# An antibody Fv against a Mesorhizobium DUF982 protein

The Fv covered a largely helical surface of a DUF982 domain-containing protein from Mesorhizobium, together with the adjoining loops. This surface presented a mixture of charged and nonpolar side chains.

Target sequence: MLRRRFNRTCLSPHDLDICERVFDQVCADEQLDPLDPDTEILAVMVVAIFRNAHTSERELLEAVRSRRQKVAGTAH

Starting Fv: VH: QVQLVQSGAEVKKPGASVKVSCKASGYTFRSYVINWVRQAPGQGLEWMGWIAPKFGVTWYAQKVQGRVTMTADTSTSTAYMDLRSLRSDDTAVYYCARADSRKSHASLDVWGQGTTVTVSS VL: DIVMTQTPLSLSVTPGQPASISCKSSQSLLFSDGNTSLYWYLQKPGQPPQLLIYEVSNRASGVPDRFSGSGSGTDFTLKISRVEAEDVGIYYCMQAVQLPLTFGQGTKVEIK

Co-folded model of the target and the binder:
Amino acid sequence: MLRRRFNRTCLSPHDLDICERVFDQVCADEQLDPLDPDTEILAVMVVAIFRNAHTSERELLEAVRSRRQKVAGTAH
Amino acid sequence: QVQLVQSGAEVKKPGASVKVSCKASGYTFRSYVINWVRQAPGQGLEWMGWIAPKFGVTWYAQKVQGRVTMTADTSTSTAYMDLRSLRSDDTAVYYCARADSRKSHASLDVWGQGTTVTVSS
Amino acid sequence: DIVMTQTPLSLSVTPGQPASISCKSSQSLLFSDGNTSLYWYLQKPGQPPQLLIYEVSNRASGVPDRFSGSGSGTDFTLKISRVEAEDVGIYYCMQAVQLPLTFGQGTKVEIK
């Protein structure tokens, strides 16, 4: 029986590559400068969501987008 | 002119702690992972762990888990490695090394000059 | 942990002659994205290690083209087509497929 990782407490170099790509895509979507220190909260959120058992880059991106839309809708 | 400059040599007794600094210059510090690698006299390289300041994460090799803390201060572009409860087999040169986050978080493309830590009774 | 085994552990080479270093891993270094996470470093006497080759065969910036890497799966090779005096030092392979990152035991290259 194969074990699945649902809650990642360790991030490998490849896991960071996934988080980096998702972070960059969300920055592009929202027209944020990925080098701006003001994006630190987004970077931390990406990792926090990744650790909550999102297993693919696509799933992570969708989860981050959903969280970002929810925050924007609440602010209205 | 990317550079990592480490703190000076340390001599410690068993049971003490050491904190090695690694000051970065010439690049955006928070965007790159910092690894710590040590080398005992006449021995090979041993990876100790890493810190990713951008993402606020650390990971420690199991051999040093519970005795090491890696931190980063983005305002001074400085990474730190604090190793506690020192033993004689912790005697080594300690290196910090930058991983290139744009190509691969595993590619250690820039290294500090090393910090010699000697643990002797 | 993935064990990395280098051969030979020591190599004495006449200047201008080729050198070849083998690195074998206890598990495949092929990652699910198709990349192979195998790296080569040179530690010259009295210096920190420096990156030579990333992901099997790609030369790092400033590395001369006399250095080449090859291999797949568990078997990898670093070649120096013509050894020069500045190539003296200890060569390490490293895997990054999984944590902890692990190095080979090193291959010391000397000039005859």

All structures and outcomes described here were computed, and none was measured. Binder residues carry the prefix H: (heavy chain) or L: (light chain), target residues have no prefix, and numbering is sequential along each chain. Each variant was made from and compared with the parent, the best design up to that point.

## CDR-H3 and CDR-L3 around P13

Following H:H105I, the target was predicted to be bound worse than by the parent. This CDR-H3 histidine had rested against P13 and L16 and made hydrogen bonds to D17 through both its backbone and its side chain. The variant could not be placed reliably, so its contacts were unknown. Isoleucine offers neither a flat ring nor a polar group, which may account for the loss.

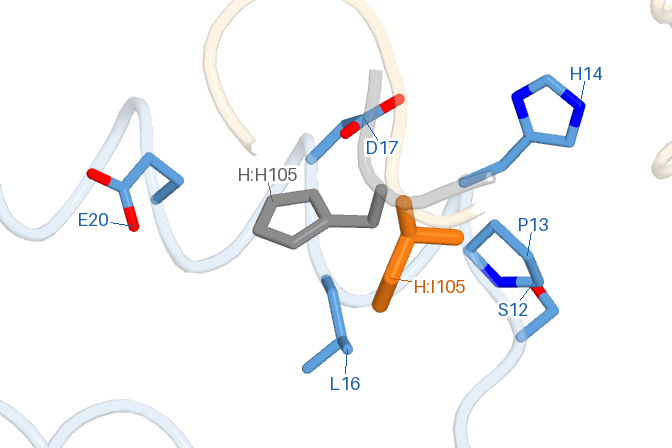
H:H105I laid onto the parent's pose near P13, L16 and D17, with the old side chain gray, the new one orange and target residues blue. These views use one predicted model apiece and draw its polar contacts as dashes; the description keeps to bonds found in a majority of the models.

The CDR-L3 pair L:V97F/L:L99V left the modelled binder about as sticky as before. L:V97 had no stable contact, and the phenylalanine only grazed S12. The shorter L:V99 lay against C10 in place of S12 and P13. Elsewhere, L:A96 reached P13, L:E55 approached the like-charged D17, and H:R30 lost hydrogen bonds to P34 and T39. Gains and losses may have cancelled, and neither mutation was kept.

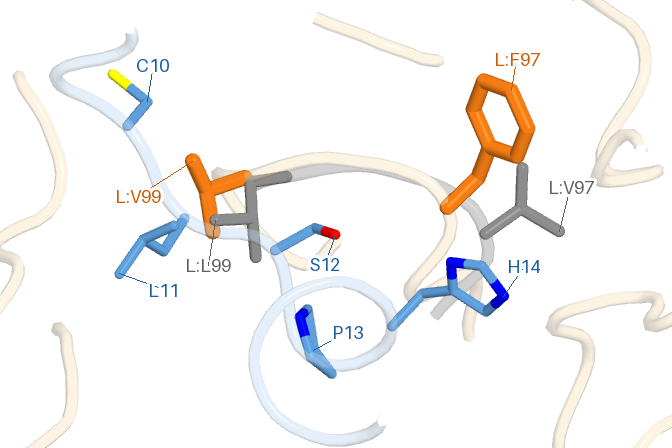
L:V97F/L:L99V beside the target segment from C10 to H14.

## Heavy-chain loops facing the helices

Introducing H:P53R greatly raised predicted binding. The CDR-H2 proline had made no lasting contact, whereas arginine formed a salt bridge with E40. Nearby, H:R30 gained contact with P37 and gave up its hydrogen bond to the P34 backbone. Pairing a long cationic side chain with the helix carboxylate probably drove the gain, and this variant became the parent.

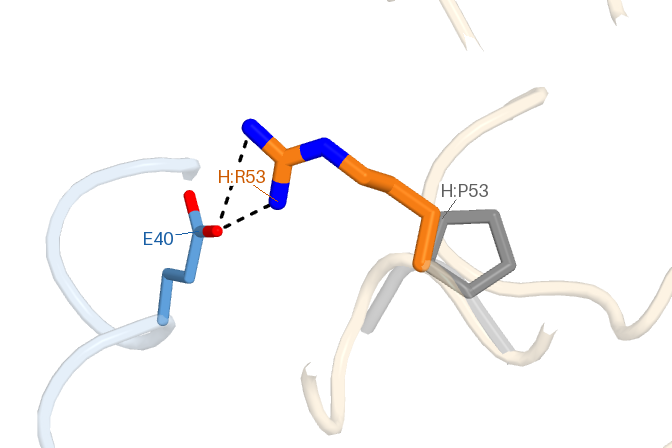
H:P53R with target residue E40.

For H:S104M, the computed verdict on binding was strongly unfavorable. The CDR-H3 serine had only brushed D17, and the methionine variant gave no dependable model of the complex. So light a contact did not explain the drop, although a long nonpolar side chain may fit poorly beside this charged part of the helix.

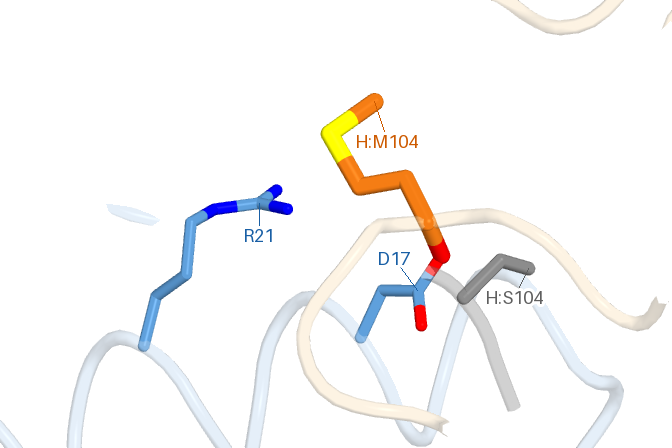
H:S104M with target residues D17 and R21.

With H:V33I, the binder was expected to hold the target less avidly. Valine and isoleucine at this CDR-H1 position both made marginal contact with L16. However, the hydrogen bonds from the H:H105 backbone to D17 and from L:S37 to H14 disappeared, suggesting that the extra methyl group disturbed the neighboring loops.

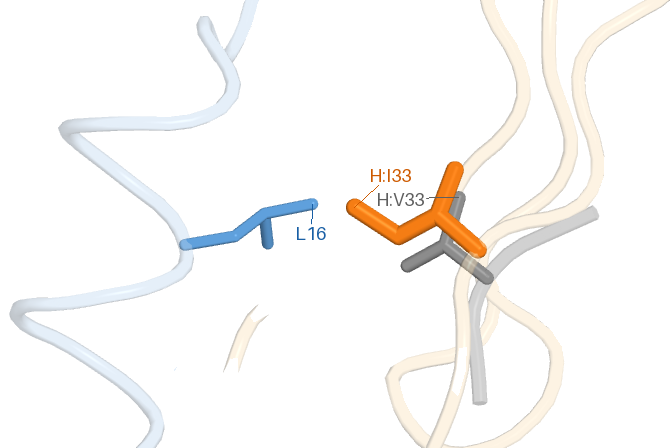
H:V33I next to target residue L16.

Carrying H:H105Y, the binder was essentially unchanged in predicted binding. Tyrosine reproduced the parent's packing against P13, L16, D17 and E20 and kept the backbone hydrogen bond to D17. It bonded to E20, where histidine had bonded to the L16 backbone. Elsewhere, L:L99 gained contact with L11 and H:R30 lost its bond to the D36 backbone. Another polar ring appeared to be an adequate substitute, but histidine was retained.

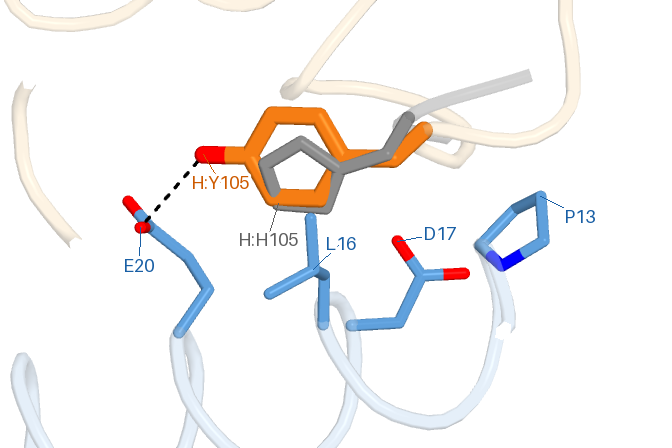
H:H105Y among target residues P13, L16, D17 and E20.

After H:V57L, the target was predicted to be held less well than by the parent. The CDR-H2 valine had lightly touched L11, V47 and R51, while leucine settled more firmly against V47. H:R30 again lost its hydrogen bond to the D36 backbone. The closer local packing may have come at the cost of fit elsewhere, though the contacts gave no clear cause.

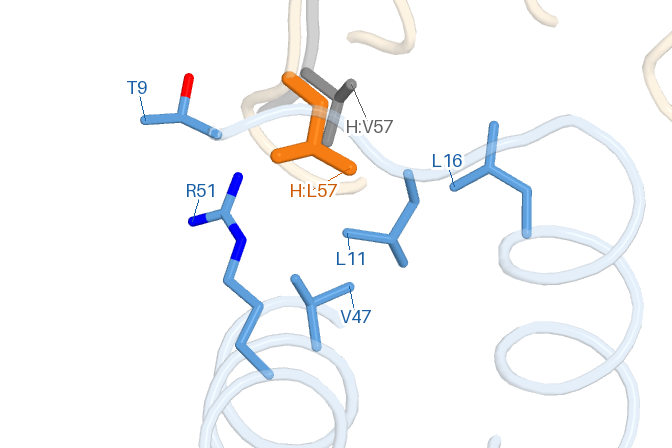
H:V57L with target residues including L11, V47 and R51.

## The light chain at H14 and D17

L:F31R/L:A96Y rendered the modelled binder far less sticky. In CDR-L1, arginine preserved the phenylalanine's contact with H14, added a hydrogen bond to it and formed a salt bridge with D17. In CDR-L3, tyrosine pressed against P13, which alanine had scarcely reached. H:S101 also gained a hydrogen bond to E20.

Against these gains, H:H105 lost its L16 contact and its backbone bond to D17, and H:A106 lost P13. The new side chains may have displaced CDR-H3 from the helix, but their individual effects were not separated.

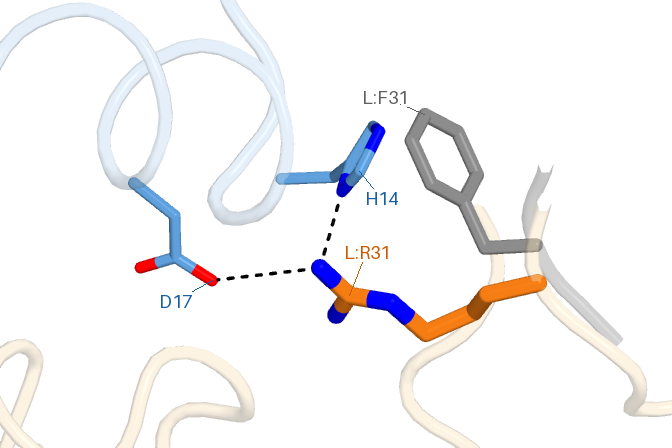
L:F31R with target residues H14 and D17.

## CDR-H1 and CDR-H2 near the P34 loop

Introducing H:R30T sharply lowered predicted binding. The CDR-H1 arginine had lain against P37 and made hydrogen bonds to T39 and the D36 backbone. Threonine, presumably too short to span the gap, made no persistent contact. H:K54 exchanged its E20 salt bridge for a bond to the P34 backbone, and H:F55 gained F23, while H:H105 lost L16 and L:S37 lost its bond to H14. These scattered changes suggested that the arginine helped to orient the Fv.

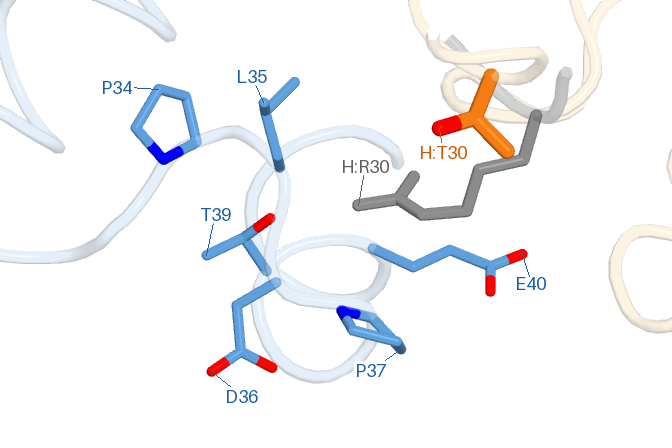
H:R30T beside the target segment from P34 to E40.

For H:R30L, the computed binding verdict was unfavorable, though less so than for threonine. Leucine made none of the arginine's hydrogen bonds and only skimmed L35 and E40. H:F55 again gained F23, and L:S37 again lost its bond to H14. Nonpolar bulk apparently could not replace the reach and hydrogen-bond donors of arginine.

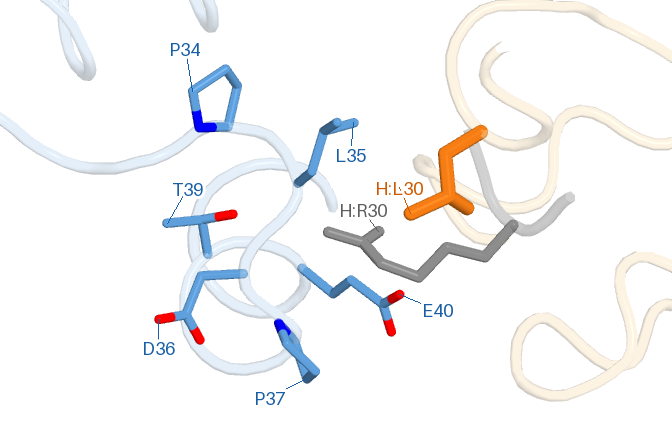
H:R30L with target residues including L35, D36, T39 and E40.

With H:R30T/H:K54Q, the binder was expected to bind much less avidly. Besides the arginine, this variant removed a CDR-H2 lysine that had paired with E20 and lain against F23 and A43. No reliable binding geometry emerged. Losing a positive charge opposite E20 was plausibly harmful, but H:R30T alone had caused a large drop, so the contribution of H:K54Q remained uncertain.

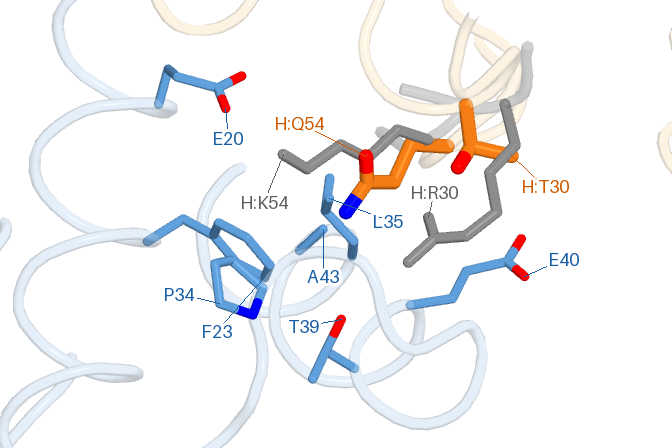
H:R30T/H:K54Q laid onto the parent's pose near E20, F23, T39 and A43.

## CDR-H3 along the helix from P13 to D24

Carrying H:D100A, the binder was improved in predicted binding relative to the parent. Neither aspartate nor alanine made a stable contact with the target. The difference appeared at H:R102, which now lay against E20 and formed salt bridges with E20 and D24. Removing a nearby negative charge may have freed this arginine or eased repulsion from the acidic helix. The variant became the parent.

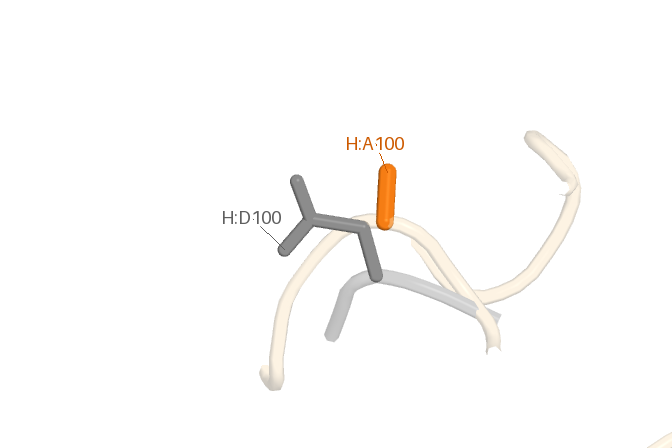
H:D100A, with no target residue close enough to be drawn.

Following H:H105I in this new parent, the target was predicted to be bound far worse. Isoleucine still touched P13 and L16 but lost both the packing and the backbone hydrogen bond at D17. Because tyrosine had preserved these contacts, the result suggested that the site favored a ring over a β-branched aliphatic side chain.

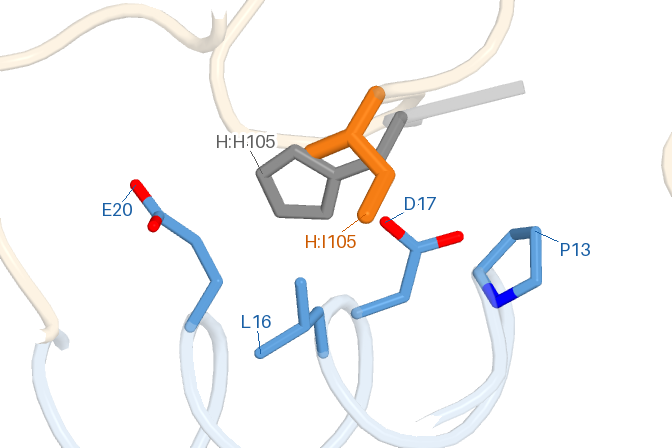
H:H105I with target residues P13, L16, D17 and E20.

H:S104N made the modelled binder neither appreciably more nor less sticky. Asparagine, like serine, sat at the edge of D17, and the mutation was not carried forward. Taken with the methionine result, this pointed to a preference for compact polar residues here.

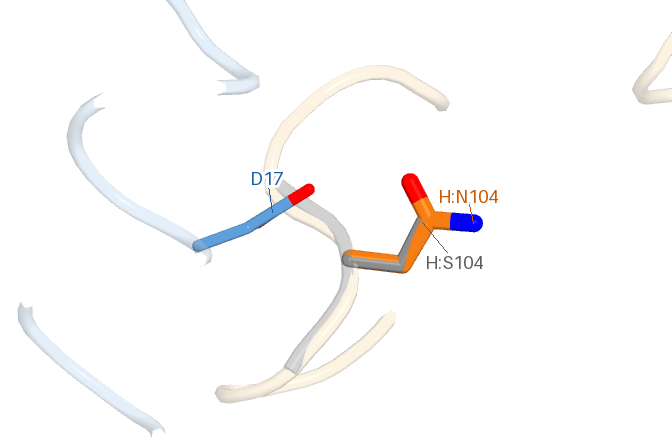
H:S104N next to target residue D17.

Introducing H:H105W greatly reduced predicted binding. Tryptophan kept the P13 contact and added a hydrogen bond to that residue's backbone, but lost the histidine's contacts with L16 and D17, including the backbone bond. The fused indole was probably too large to sit where the single rings of histidine and tyrosine had fitted.

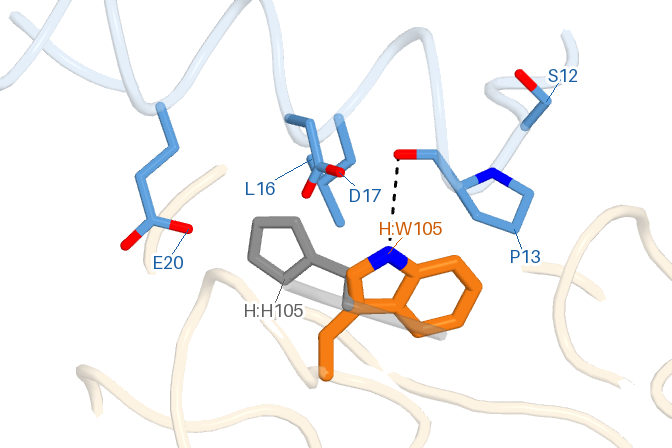
H:H105W with target residues including P13, L16 and D17.

## The rim at C10 and L11

For L:L99I, the computed verdict on binding was neutral. Leucine had contacted C10, S12 and P13, whereas isoleucine retained only C10. As in the earlier pair containing L:L99V, giving up S12 and P13 carried no evident net cost. The parent was kept.

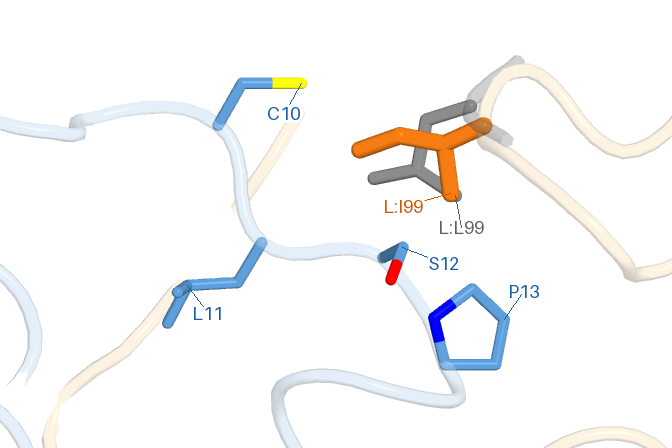
L:L99I beside target residues C10, L11, S12 and P13.

With H:W59I/H:D109G, the binder was expected to bind more avidly. The CDR-H2 tryptophan had rested on C10, while isoleucine lay against L11, where H:V57 joined it. Neither H:D109 nor H:G109 in CDR-H3 made a stable target contact. H:R30 gained packing against E40 and H:H105 against E20, while H:W50 lost S12 and L:L99 lost C10. Better nonpolar packing around L11, removal of another negative charge, or both could explain the gain, since neither mutation was tested alone. Both were kept.

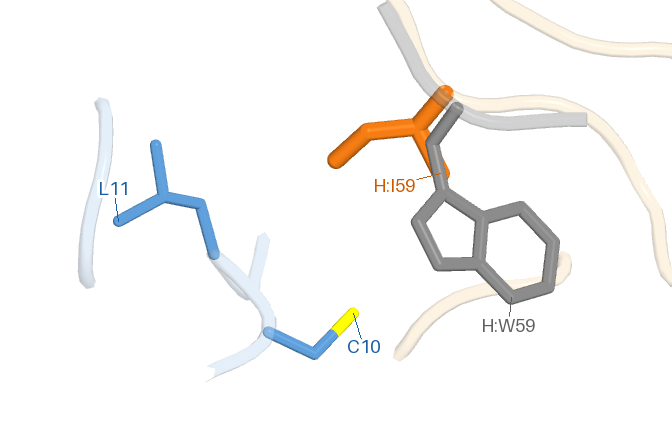
H:W59I with target residues C10 and L11.

## The complete interface

The best design combined H:P53R/H:W59I/H:D100A/H:D109G. It ranked far above the starting Fv in predicted binding, and its interface was modelled with confidence.

Final Fv: VH: QVQLVQSGAEVKKPGASVKVSCKASGYTFRSYVINWVRQAPGQGLEWMGWIARKFGVTIYAQKVQGRVTMTADTSTSTAYMDLRSLRSDDTAVYYCARAASRKSHASLGVWGQGTTVTVSS VL: DIVMTQTPLSLSVTPGQPASISCKSSQSLLFSDGNTSLYWYLQKPGQPPQLLIYEVSNRASGVPDRFSGSGSGTDFTLKISRVEAEDVGIYYCMQAVQLPLTFGQGTKVEIK

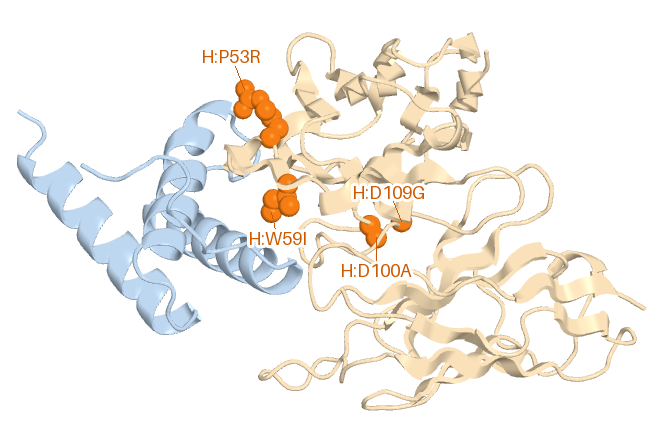
The final complex, with the target pale blue, the binder pale orange and side chains that differ from the start shown as orange spheres.

The predictions favored long, positively charged side chains opposite the target's carboxylates. In the final model, H:R30 and H:R53 paired with E40, H:K54 with E20, and H:R102 with E20 and D24. They also favored alanine over aspartate at H:100, a compact polar residue at H:104, and histidine or tyrosine at H:105 with its backbone bond to D17 intact.

Nonpolar contacts completed the site. H:W50 covered P13 and L16, and H:F55 lay among L16, C19, E20, A43 and V47, although neither was varied. Valine was preferred to leucine at H:57, and it shared L11 with H:I59. The light chain touched H14 through L:F31 and P13 through the more tolerant L:L99.

The predictions disfavored short or nonpolar replacements for H:R30, extra bulk at H:33, methionine at H:104, and isoleucine or tryptophan at H:105. They also weighed against new light-chain contacts that came at the expense of the CDR-H3 hold on P13, L16 and D17.